# Changing a minibinder against a Sphingomonas DUF3168 protein

The target is a DUF3168 domain-containing protein from Sphingomonas.

Target sequence: MSASINTGVTNHDDITALRLRFLDAWDDLTPVIIPGADEADDEPATAYVVLNVFPNDEDRLTIGYQPDYEAKGIVWIDVYSPLADKDAAAWSLADRAASIFRDWRSDDGRIRCETASFRNGADEGKFMRLIVNLAYRARH

Starting binder sequence: RIKLLKRLLKNLKRAKKDMEEMLEEMEESGDEDDKDFAELLKSIAENMEEPIKRAEEELQKEIEKEQ

Co-folded model of the target and the binder:
């Protein structure tokens, strides 16, 4: 028995749309690392961000589509800012990242984001870490 | 190949740990109406366990190949 060809919207489509939105709006303000998609070996010496999009539950992805066809997940952005640049520089980047999704909808209107929250992460070597996180909802 | 797996694992483990710490803080506050967000965050953090274990096993296999 062959599986049905999936012609509907998937979590991968959601991830792609969120990544493209961030990359376009960030406009090369810093290097952006996308785990799993980035082949670069070198850790940047400047401020940079790591963009994670975590769809809810990989088992829920295959089983977890609601009768309403709504997918949920989290955008989770690590902001790395050199400690030497002081904390204001890190917060400026974090605020910029959060603003990208504030009041944003995808072009087809099916993805929207909730209010971002912020968290201090543990320092990493010469970098201060701030975490920007927000839930997203996507109609499928 | 080994470097890519190590970087991926470091990122996943760090994110999972940060999520778990955030969940603990949300539970200690005890008054949040954000049950939906906490439930979402908990589900994501729990689901990261399997990919982390698989990546660790693959990394170990790759290290043994180099020896």
């Amino acid at each position: 028995m062959s599986a049905s060809i999936n012609t509907g919207v998937t979590n991968h489509d959601d991830i792609t749309a969120l990544r493209l939105r961030f990359l376009d709006a960030w406009d090369d303000l810093t290097p952006v690392i996308i785990p799993g998609a980035d082949e670069a070996d070198d850790e940047p010496a400047t401020a940079y961000v790591v963009l994670n999009v975590f769809p809810n539950d990989e088992d829920r992805l295959t089983i977890g589509y609601q009768p309403d066809y709504e997918a949920k997940g989290i955008v989770w952005i690590d902001v790395y800012s050199p400690l030497a640049d002081k904390d204001a520089a890190a917060w400026s980047l974090a605020d910029r990242a959060a603003s990208i999704f504030r009041d944003w909808r995808s072009d087809d209107g099916r993805i929207r984001c909730e209010t971002a929250s912020f968290r201090n992460g543990a320092d990493e070597g010469k970098f201060m870490r701030l975490i920007v996180n927000l839930a997203y909802r996507a109609r499928h | 190949r080994i470097k890519l797996l190590k970087r991926l694992l470091k990122n996943l483990k760090r994110a999972k740990k940060d999520m778990e710490e955030m969940l603990e803080e949300m539970e200690e506050s005890g008054d949040e109406d954000d049950k939906d967000f906490a439930e979402l965050l908990k589900s994501i953090a729990e689901n990261m366990e399997e990919p982390i274990k698989r990546a660790e096993e693959e990394l170990q296999k790759e290290i043994e190949k180099e020896q």

All structures and outcomes here are computational predictions, with no experimental check.

## Arg7Tyr and Asp18Ser

In the binder's first helix, Arg7 hydrogen-bonds to the backbone of target Ala40 and Asp41. Binder Asp18 meets target Trp76 and Ile131 and forms a salt bridge with Arg129, close to the like-charged Asp78. Are Arg7Tyr and Asp18Ser together affinity-enhancing, affinity-reducing or affinity-neutral?

Affinity-neutral, by prediction, so the starting design remains the reference, the best so far. Tyr7 lies against target Ile33, Pro35 and Glu43, while Ser18 touches Trp76 and hydrogen-bonds to Arg129. The new contacts may offset those lost.

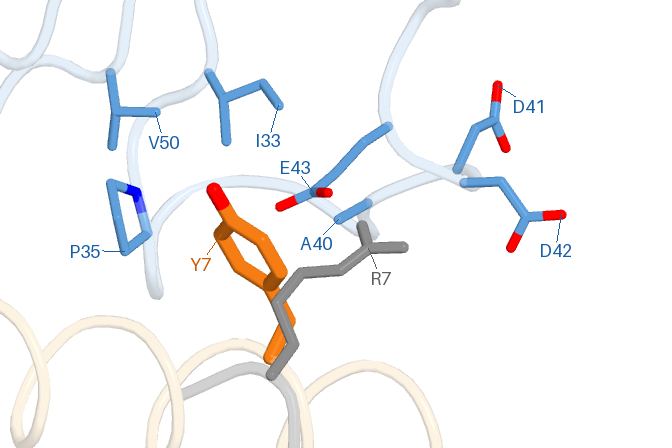
Arg7Tyr near target Ile33, Pro35 and Asp41, with the old side chain gray, the new one orange and target residues blue. These views use one predicted model apiece and draw its polar contacts as dashes; the text counts only contacts that most of the models share.

## Leu8Glu and Ala15Val

Binder Leu8 only grazes target Pro35, while Ala15 rests on target Phe54. How would you characterise binding with Leu8Glu and Ala15Val?

Predicted binding improves, and this design becomes the reference. Glu8 merely brushes target Gly36, but Val15 reaches both Phe54 and Trp76. Its two extra methyl groups plausibly fill space beside these rings, although the two changes are not tested separately.

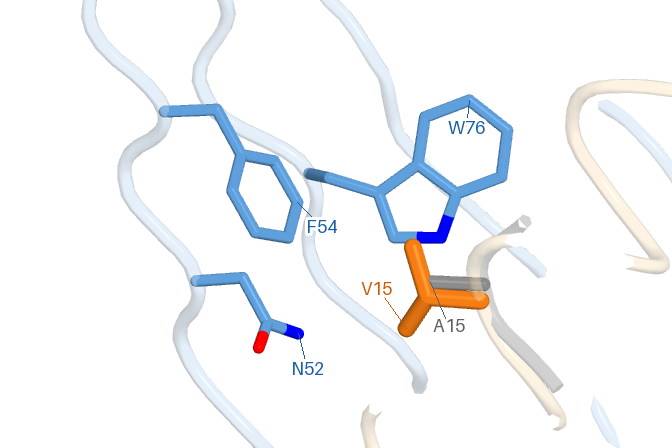
Ala15Val beside target Asn52, Phe54 and Trp76.

## Glu8Tyr and Met22Ser

Binder Glu8 sits at the fringe by target Gly36, and Met22 stretches across target Trp76, Arg119 and Asn133. How does a design with Glu8Tyr and Met22Ser compare with the reference?

It probably matches it in the model and is set aside. Tyr8 settles against target Pro35 and Gly36, while Ser22 keeps only Arg119. Either methionine is dispensable or gains elsewhere cover its loss.

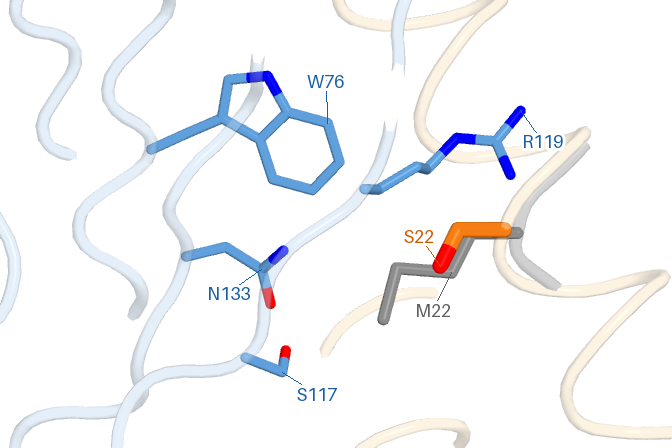
Met22Ser with target Trp76, Arg119 and Asn133.

## Lys3Arg and Ile44Val

Binder Lys3 skims target Asp41 and Asp42. Ile44, in the second helix, sits against target Phe54 and Ile74. Do Lys3Arg and Ile44Val leave binding intact?

Yes, predicted binding is essentially untouched, and the reference stays. Arg3 remains peripheral, and Val44 keeps both hydrophobic partners. Valine is one carbon smaller but branches at the same point, which probably preserves the fit.

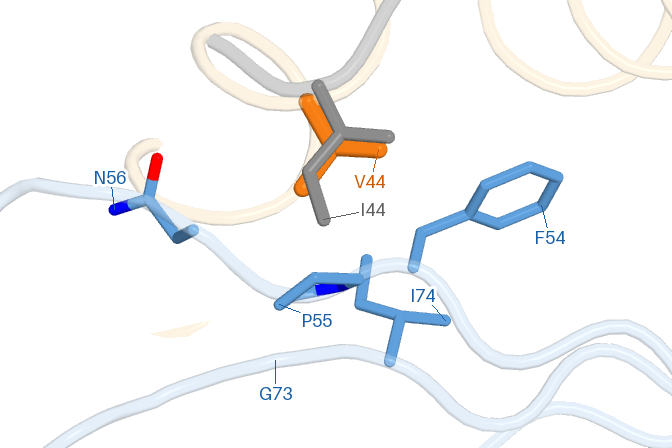
Ile44Val next to target Phe54 and Ile74.

## Leu4Val and Phe37Thr

Binder Leu4 lightly touches target Asp38 and Ala40, and Phe37 covers target Ile74 and Ala135. Up, down or flat: where does binding go after Leu4Val and Phe37Thr?

Down, the model predicts, so neither is kept. Val4 just brushes target Glu39, and Thr37 hardly reaches Ile74 or Ala135. Since position 4 offered little to lose, uncovering that hydrophobic patch is the likelier cost.

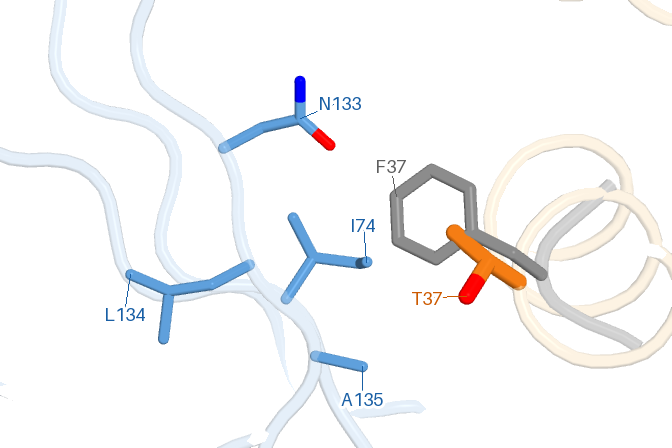
Phe37Thr beside target Ile74 and Ala135.

## Met22Asn and Glu25Trp

Binder Met22 contacts target Trp76, Arg119 and Asn133, and Glu25 makes a salt bridge with that same arginine. Do Met22Asn and Glu25Trp enhance affinity, reduce it or leave it alone?

They reduce predicted affinity and are dropped. Asn22 hydrogen-bonds to target Arg119 and Trp25 leans on it, but the salt bridge and the methionine's wider reach are gone. Serine was tolerated at 22, which casts suspicion on losing Glu25, though asparagine may have its own cost.

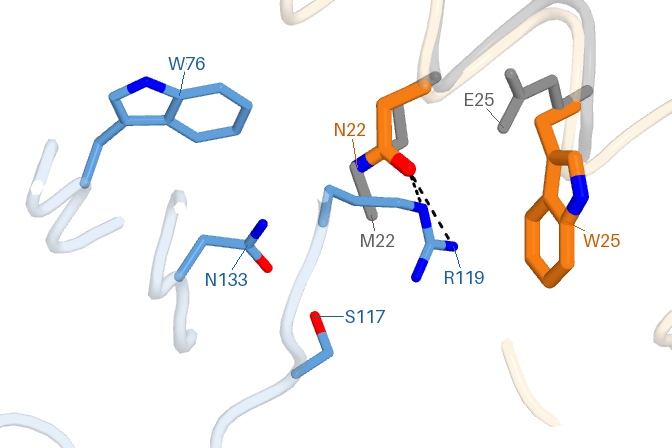
Met22Asn and Glu25Trp around target Trp76, Arg119 and Asn133.

## Asp18Trp and Phe37Trp

Binder Asp18 pairs with target Arg129 beside Trp76 and Ile131, while Phe37 lies over target Ile74 and Ala135. What becomes of binding with Asp18Trp and Phe37Trp?

It is severely impaired in the prediction, and the reference stands. Trp18 touches target Trp76, Arg119, Ile131 and Asn133 but gives up Arg129, and binder Met22 loses Asn133. Trp37 keeps the old partners. Two bulky rings may crowd the interface, so broader contact need not mean a better fit.

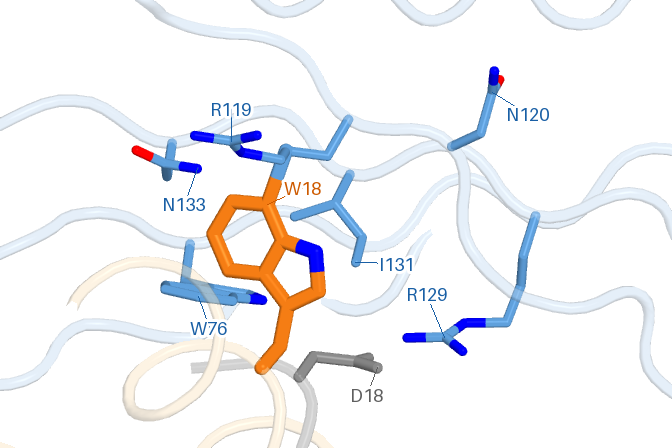
Asp18Trp among target Trp76, Arg119, Arg129, Ile131 and Asn133.

## Glu8Lys and Met48Lys

Binder Glu8 has only a glancing contact with target Gly36, and Met48 rests against target Phe54. How do Glu8Lys and Met48Lys fare against the reference?

The design probably underperforms it in the model and is discarded. Lys8 has no lasting target contact, while Lys48 still lies on Phe54. A charged tip may suit this hydrophobic spot less than methionine does, though the charge reversal at 8 could also matter.

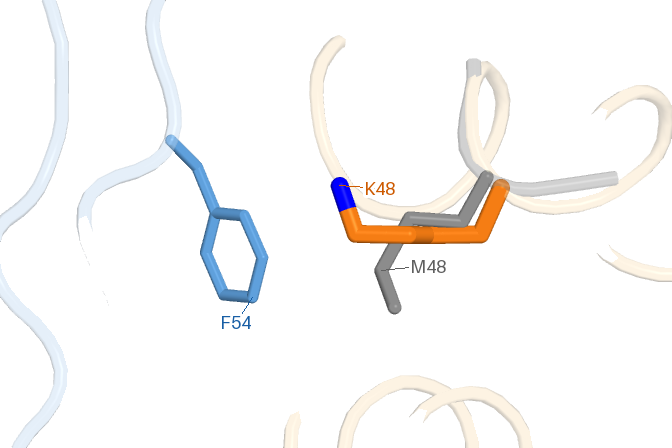
Met48Lys against target Phe54.

## Val15Gly and Met19Ile

Binder Val15 and Met19, a helical turn apart, both touch target Phe54 and Trp76. Does binding survive Val15Gly and Met19Ile intact?

No, predicted binding suffers badly, and both are rejected. The model cannot place the binder with confidence, so there are no new contacts to read. Glycine removes a side chain and tends to destabilise helices, while isoleucine is stiffer than methionine. Either could spoil the fit over the two rings.

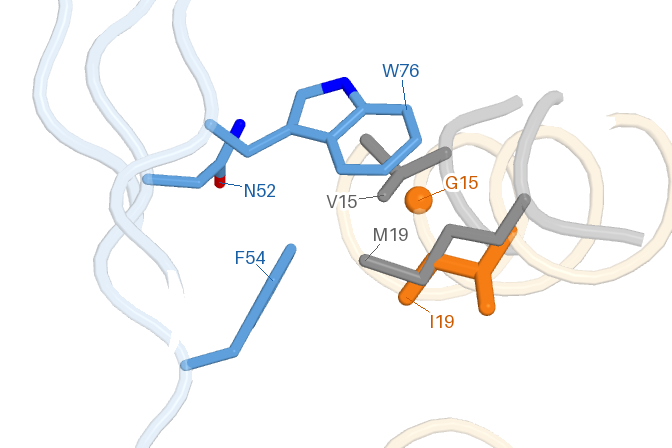
Val15Gly and Met19Ile, with target Asn52, Phe54 and Trp76.

## Arg7Trp and Arg14Ile

Binder Arg7 hydrogen-bonds to the backbone of target Asp41. Binder Arg14 hydrogen-bonds to target Tyr80 and forms a salt bridge with Glu124, but lies near the positive Arg129. Is binding up, down or flat after Arg7Trp and Arg14Ile?

Flat, as computed, so the reference holds. Trp7 finds target Ile33, Pro35 and Val50, and Ile14 touches only Glu124. New hydrophobic contact and relief from charge repulsion may balance the lost polar bonds.

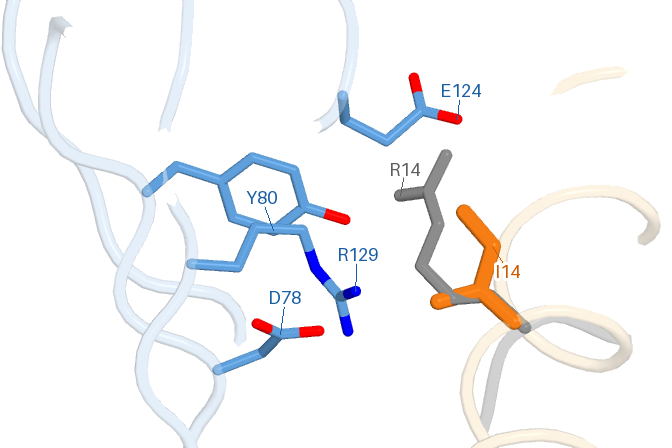
Arg14Ile near target Tyr80, Glu124 and Arg129.

## Glu8Thr and Leu40Phe

Binder Glu8 skirts target Gly36, while Leu40 nestles against target Asn56, Lys72, Gly73 and Ile74. Would you class Glu8Thr with Leu40Phe as enhancing, reducing or neutral for affinity?

Reducing, by prediction, and the pair is left behind. Thr8 stays marginal. Phe40 adds target Ala135, but binder Phe37 loses that residue, Leu41 loses Ile74 and Met22 loses Asn133. The ring seems to gain its contact at its neighbours' expense.

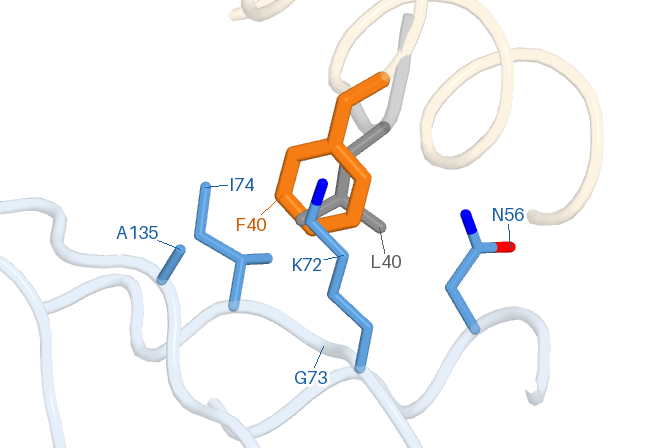
Leu40Phe among target Asn56, Lys72, Gly73, Ile74 and Ala135.

## Leu4Pro and Glu21Met

Binder Leu4 lies loosely by target Asp38 and Ala40, and Glu21 forms a salt bridge with target Arg119. How would you describe binding after Leu4Pro and Glu21Met?

Predicted binding is about unchanged, and neither is adopted. Pro4 grazes target Glu39, and Met21 scarcely meets Arg119. Proline is often tolerated in a helix's first turn, and binder Glu25 may be enough to satisfy the arginine.

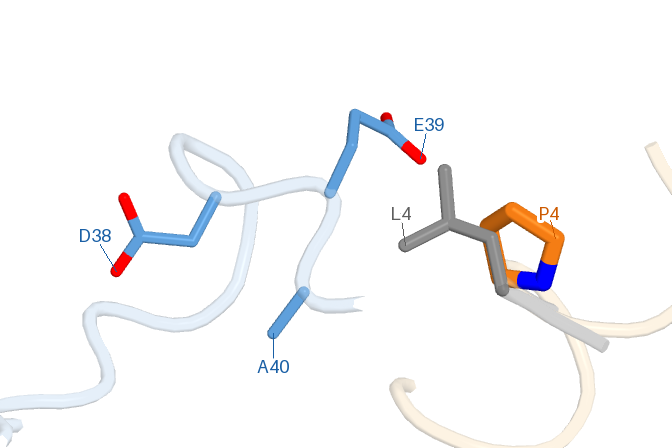
Leu4Pro by target Asp38, Glu39 and Ala40.

## Arg7His and Glu21Trp

Binder Arg7 holds the backbone of target Asp41, and Glu21 pairs with target Arg119. Where does a design with Arg7His and Glu21Trp stand relative to the reference?

Probably below it, according to the model, so it goes no further. His7 makes no persistent contact, and Trp21 lies against Arg119. Both original residues have been replaced before without a net penalty. Here the loop contact goes with nothing in exchange, which may matter, as may tryptophan's bulk.

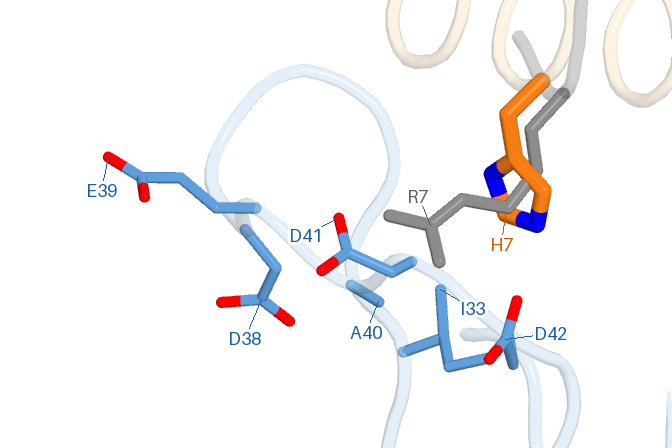
Arg7His near target Ile33, Ala40 and Asp41.

## Glu21Ala and Phe37Trp

Binder Glu21 offers its charge to target Arg119, and Phe37 sits on target Ile74 and Ala135. Do Glu21Ala and Phe37Trp preserve binding?

No, they impair predicted binding and are not retained. Ala21 hardly touches Arg119, while Trp37 spreads over target Ile74, Asn133, Leu134 and Ala135. The contacts alone do not explain the decline. The salt bridge at 21 seemed expendable earlier, and both Trp37 designs fall short, hinting that the double ring fits poorly.

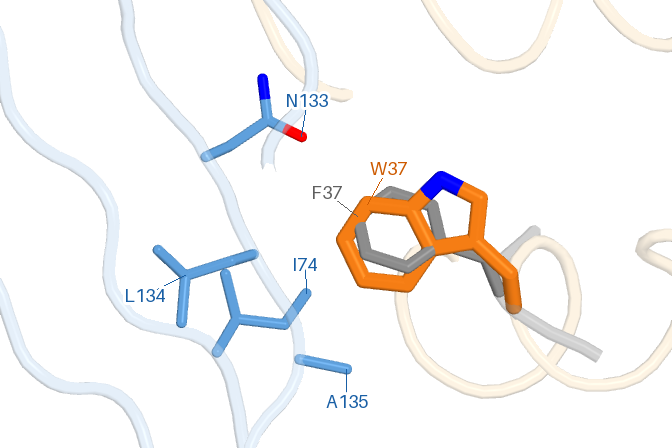
Phe37Trp over target Ile74, Asn133, Leu134 and Ala135.

## Ile44Phe and Asn47His

Binder Ile44 touches target Phe54 and Ile74, and Asn47 hydrogen-bonds to target Asp57. Does binding rise, fall or stay flat with Ile44Phe and Asn47His?

It falls steeply in the prediction, leaving the reference in place. Phe44 keeps both partners and His47 bonds to target Asn56, but binder Phe37 and Leu41 lose Ile74, and Leu40 loses Gly73. The larger residues may prop the second helix away from the target's strands.

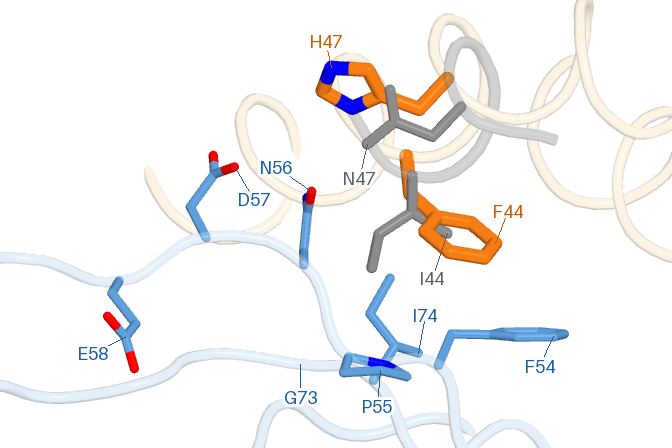
Ile44Phe and Asn47His with target Phe54, Asn56, Asp57 and Ile74.

## Lys10Glu and Ile44Met

Binder Lys10 forms a salt bridge with target Glu124, and Ile44 meets target Phe54 and Ile74. Are Lys10Glu and Ile44Met affinity-enhancing, affinity-reducing or neutral?

Strongly affinity-reducing, as modelled, and both are dropped. Glu10 loses steady contact, plausibly repelled by Glu124. Met44 extends to target Pro55 and Asn56 as well, but lacks the compact branching of isoleucine and valine. Either change could account for the fall.

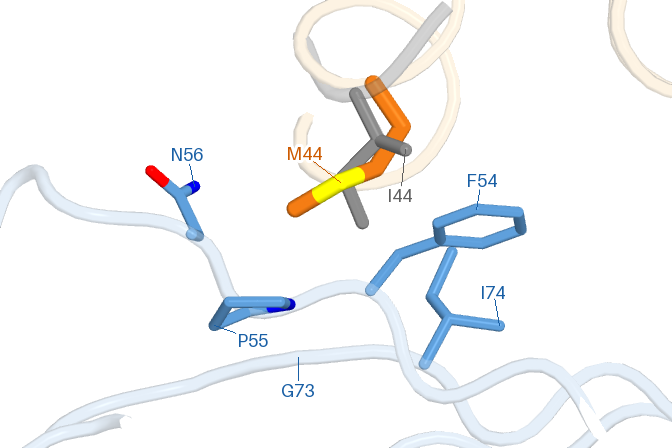
Ile44Met among target Phe54, Pro55, Asn56 and Ile74.

## Leu4Tyr and Arg7Gln

Binder Leu4 brushes target Asp38 and Ala40, and Arg7 bonds to the Asp41 backbone in the same loop. What is the binding outcome of Leu4Tyr and Arg7Gln?

Essentially unchanged binding is predicted, so the reference carries on. Tyr4 rests on target Glu39 and Ala40, while Gln7 only skims Ala40 and Asp41. Closer contact at one position may make up for looser contact at the other.

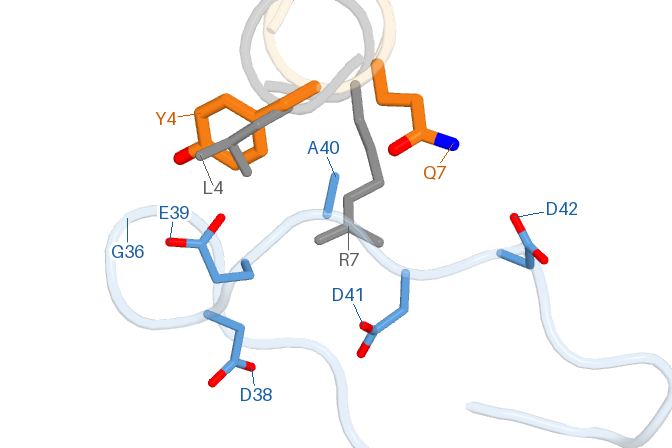
Leu4Tyr and Arg7Gln along the target loop from Asp38 to Asp42.

## Phe37Tyr and Ala45Ile

Binder Phe37 contacts target Ile74 and Ala135, whereas Ala45 has no stable contact with the target. How do Phe37Tyr and Ala45Ile measure up to the reference?

The design probably outperforms it in the model and becomes the new reference. Tyr37 keeps both partners, adds target Leu134 and hydrogen-bonds to Asn133. A single ring with a hydroxyl appears to suit a hydrophobic patch with a polar rim. Ile45 stays off the target, but could contribute through the binder's own packing.

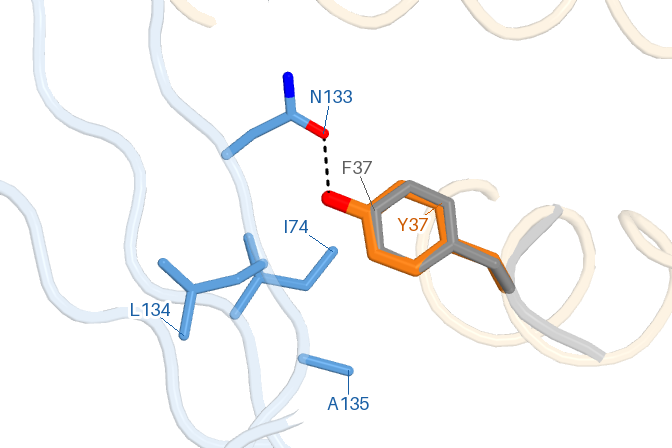
Phe37Tyr beside target Ile74, Asn133, Leu134 and Ala135.

## Leu4Met and Leu9Ile

Binder Leu4 is in faint contact with target Asp38 and Ala40, and Leu9 has no regular target partner. Is binding still intact after Leu4Met and Leu9Ile?

Yes, it is predicted to be much the same, and the reference is kept. Met4 grazes the same residues and Ile9 stays off the target. Conservative swaps outside the main interface probably have little to alter.

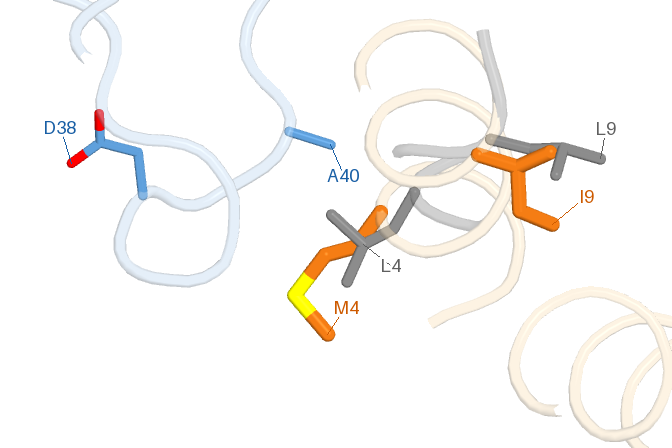
Leu4Met and Leu9Ile, shown with target Asp38 and Ala40.

## What this target wants from a binder

The best design carries Leu8Glu, Ala15Val, Phe37Tyr and Ala45Ile. It is predicted to bind better than the start, with a confidently modelled interface.

Final binder sequence: RIKLLKRELKNLKRVKKDMEEMLEEMEESGDEDDKDYAELLKSIIENMEEPIKRAEEELQKEIEKEQ

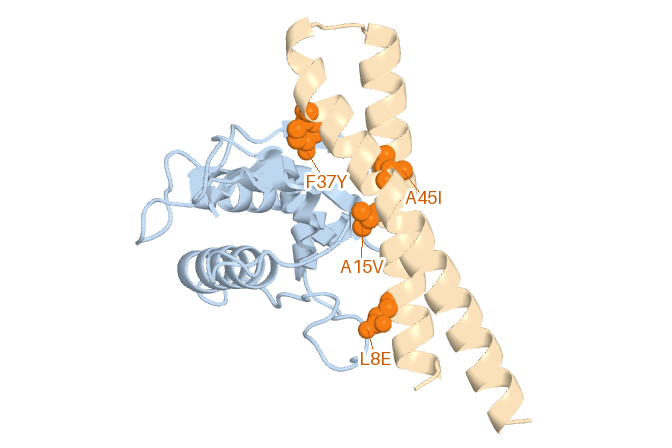
The final complex, with the target pale blue, the binder pale orange and side chains that differ from the start as orange spheres.

The predictions favor closely fitted hydrophobic side chains over target Phe54, Trp76 and Ile74. On the binder, that means Val15 and Met19 across the two rings, Met48 on Phe54, leucines at 40 and 41 by Ile74, and compact isoleucine or valine at 44. Position 37 appears to want a single aromatic ring, preferably tyrosine, which can also bond to target Asn133.

Around this core, the predictions favor keeping binder Lys10 opposite target Glu124, Glu25 opposite Arg119, and a small polar residue at 18 near Arg129. Binder Ser43 and Asn47 supply hydrogen bonds to target Asn56. Binder positions 3, 4, 7, 14, 21 and 22 each accept some replacements, sometimes perhaps through compensation.

The modelled results argue against tryptophan at binder positions 18, 25 or 37, threonine at 37, phenylalanine at 40 or 44, methionine at 44, glycine at 15 with isoleucine at 19, lysine at 48 and a negative charge at 10. Because every change comes paired with another, these assignments remain inferences. Overall, the predictions favor modest additions that leave neighbouring contacts in place.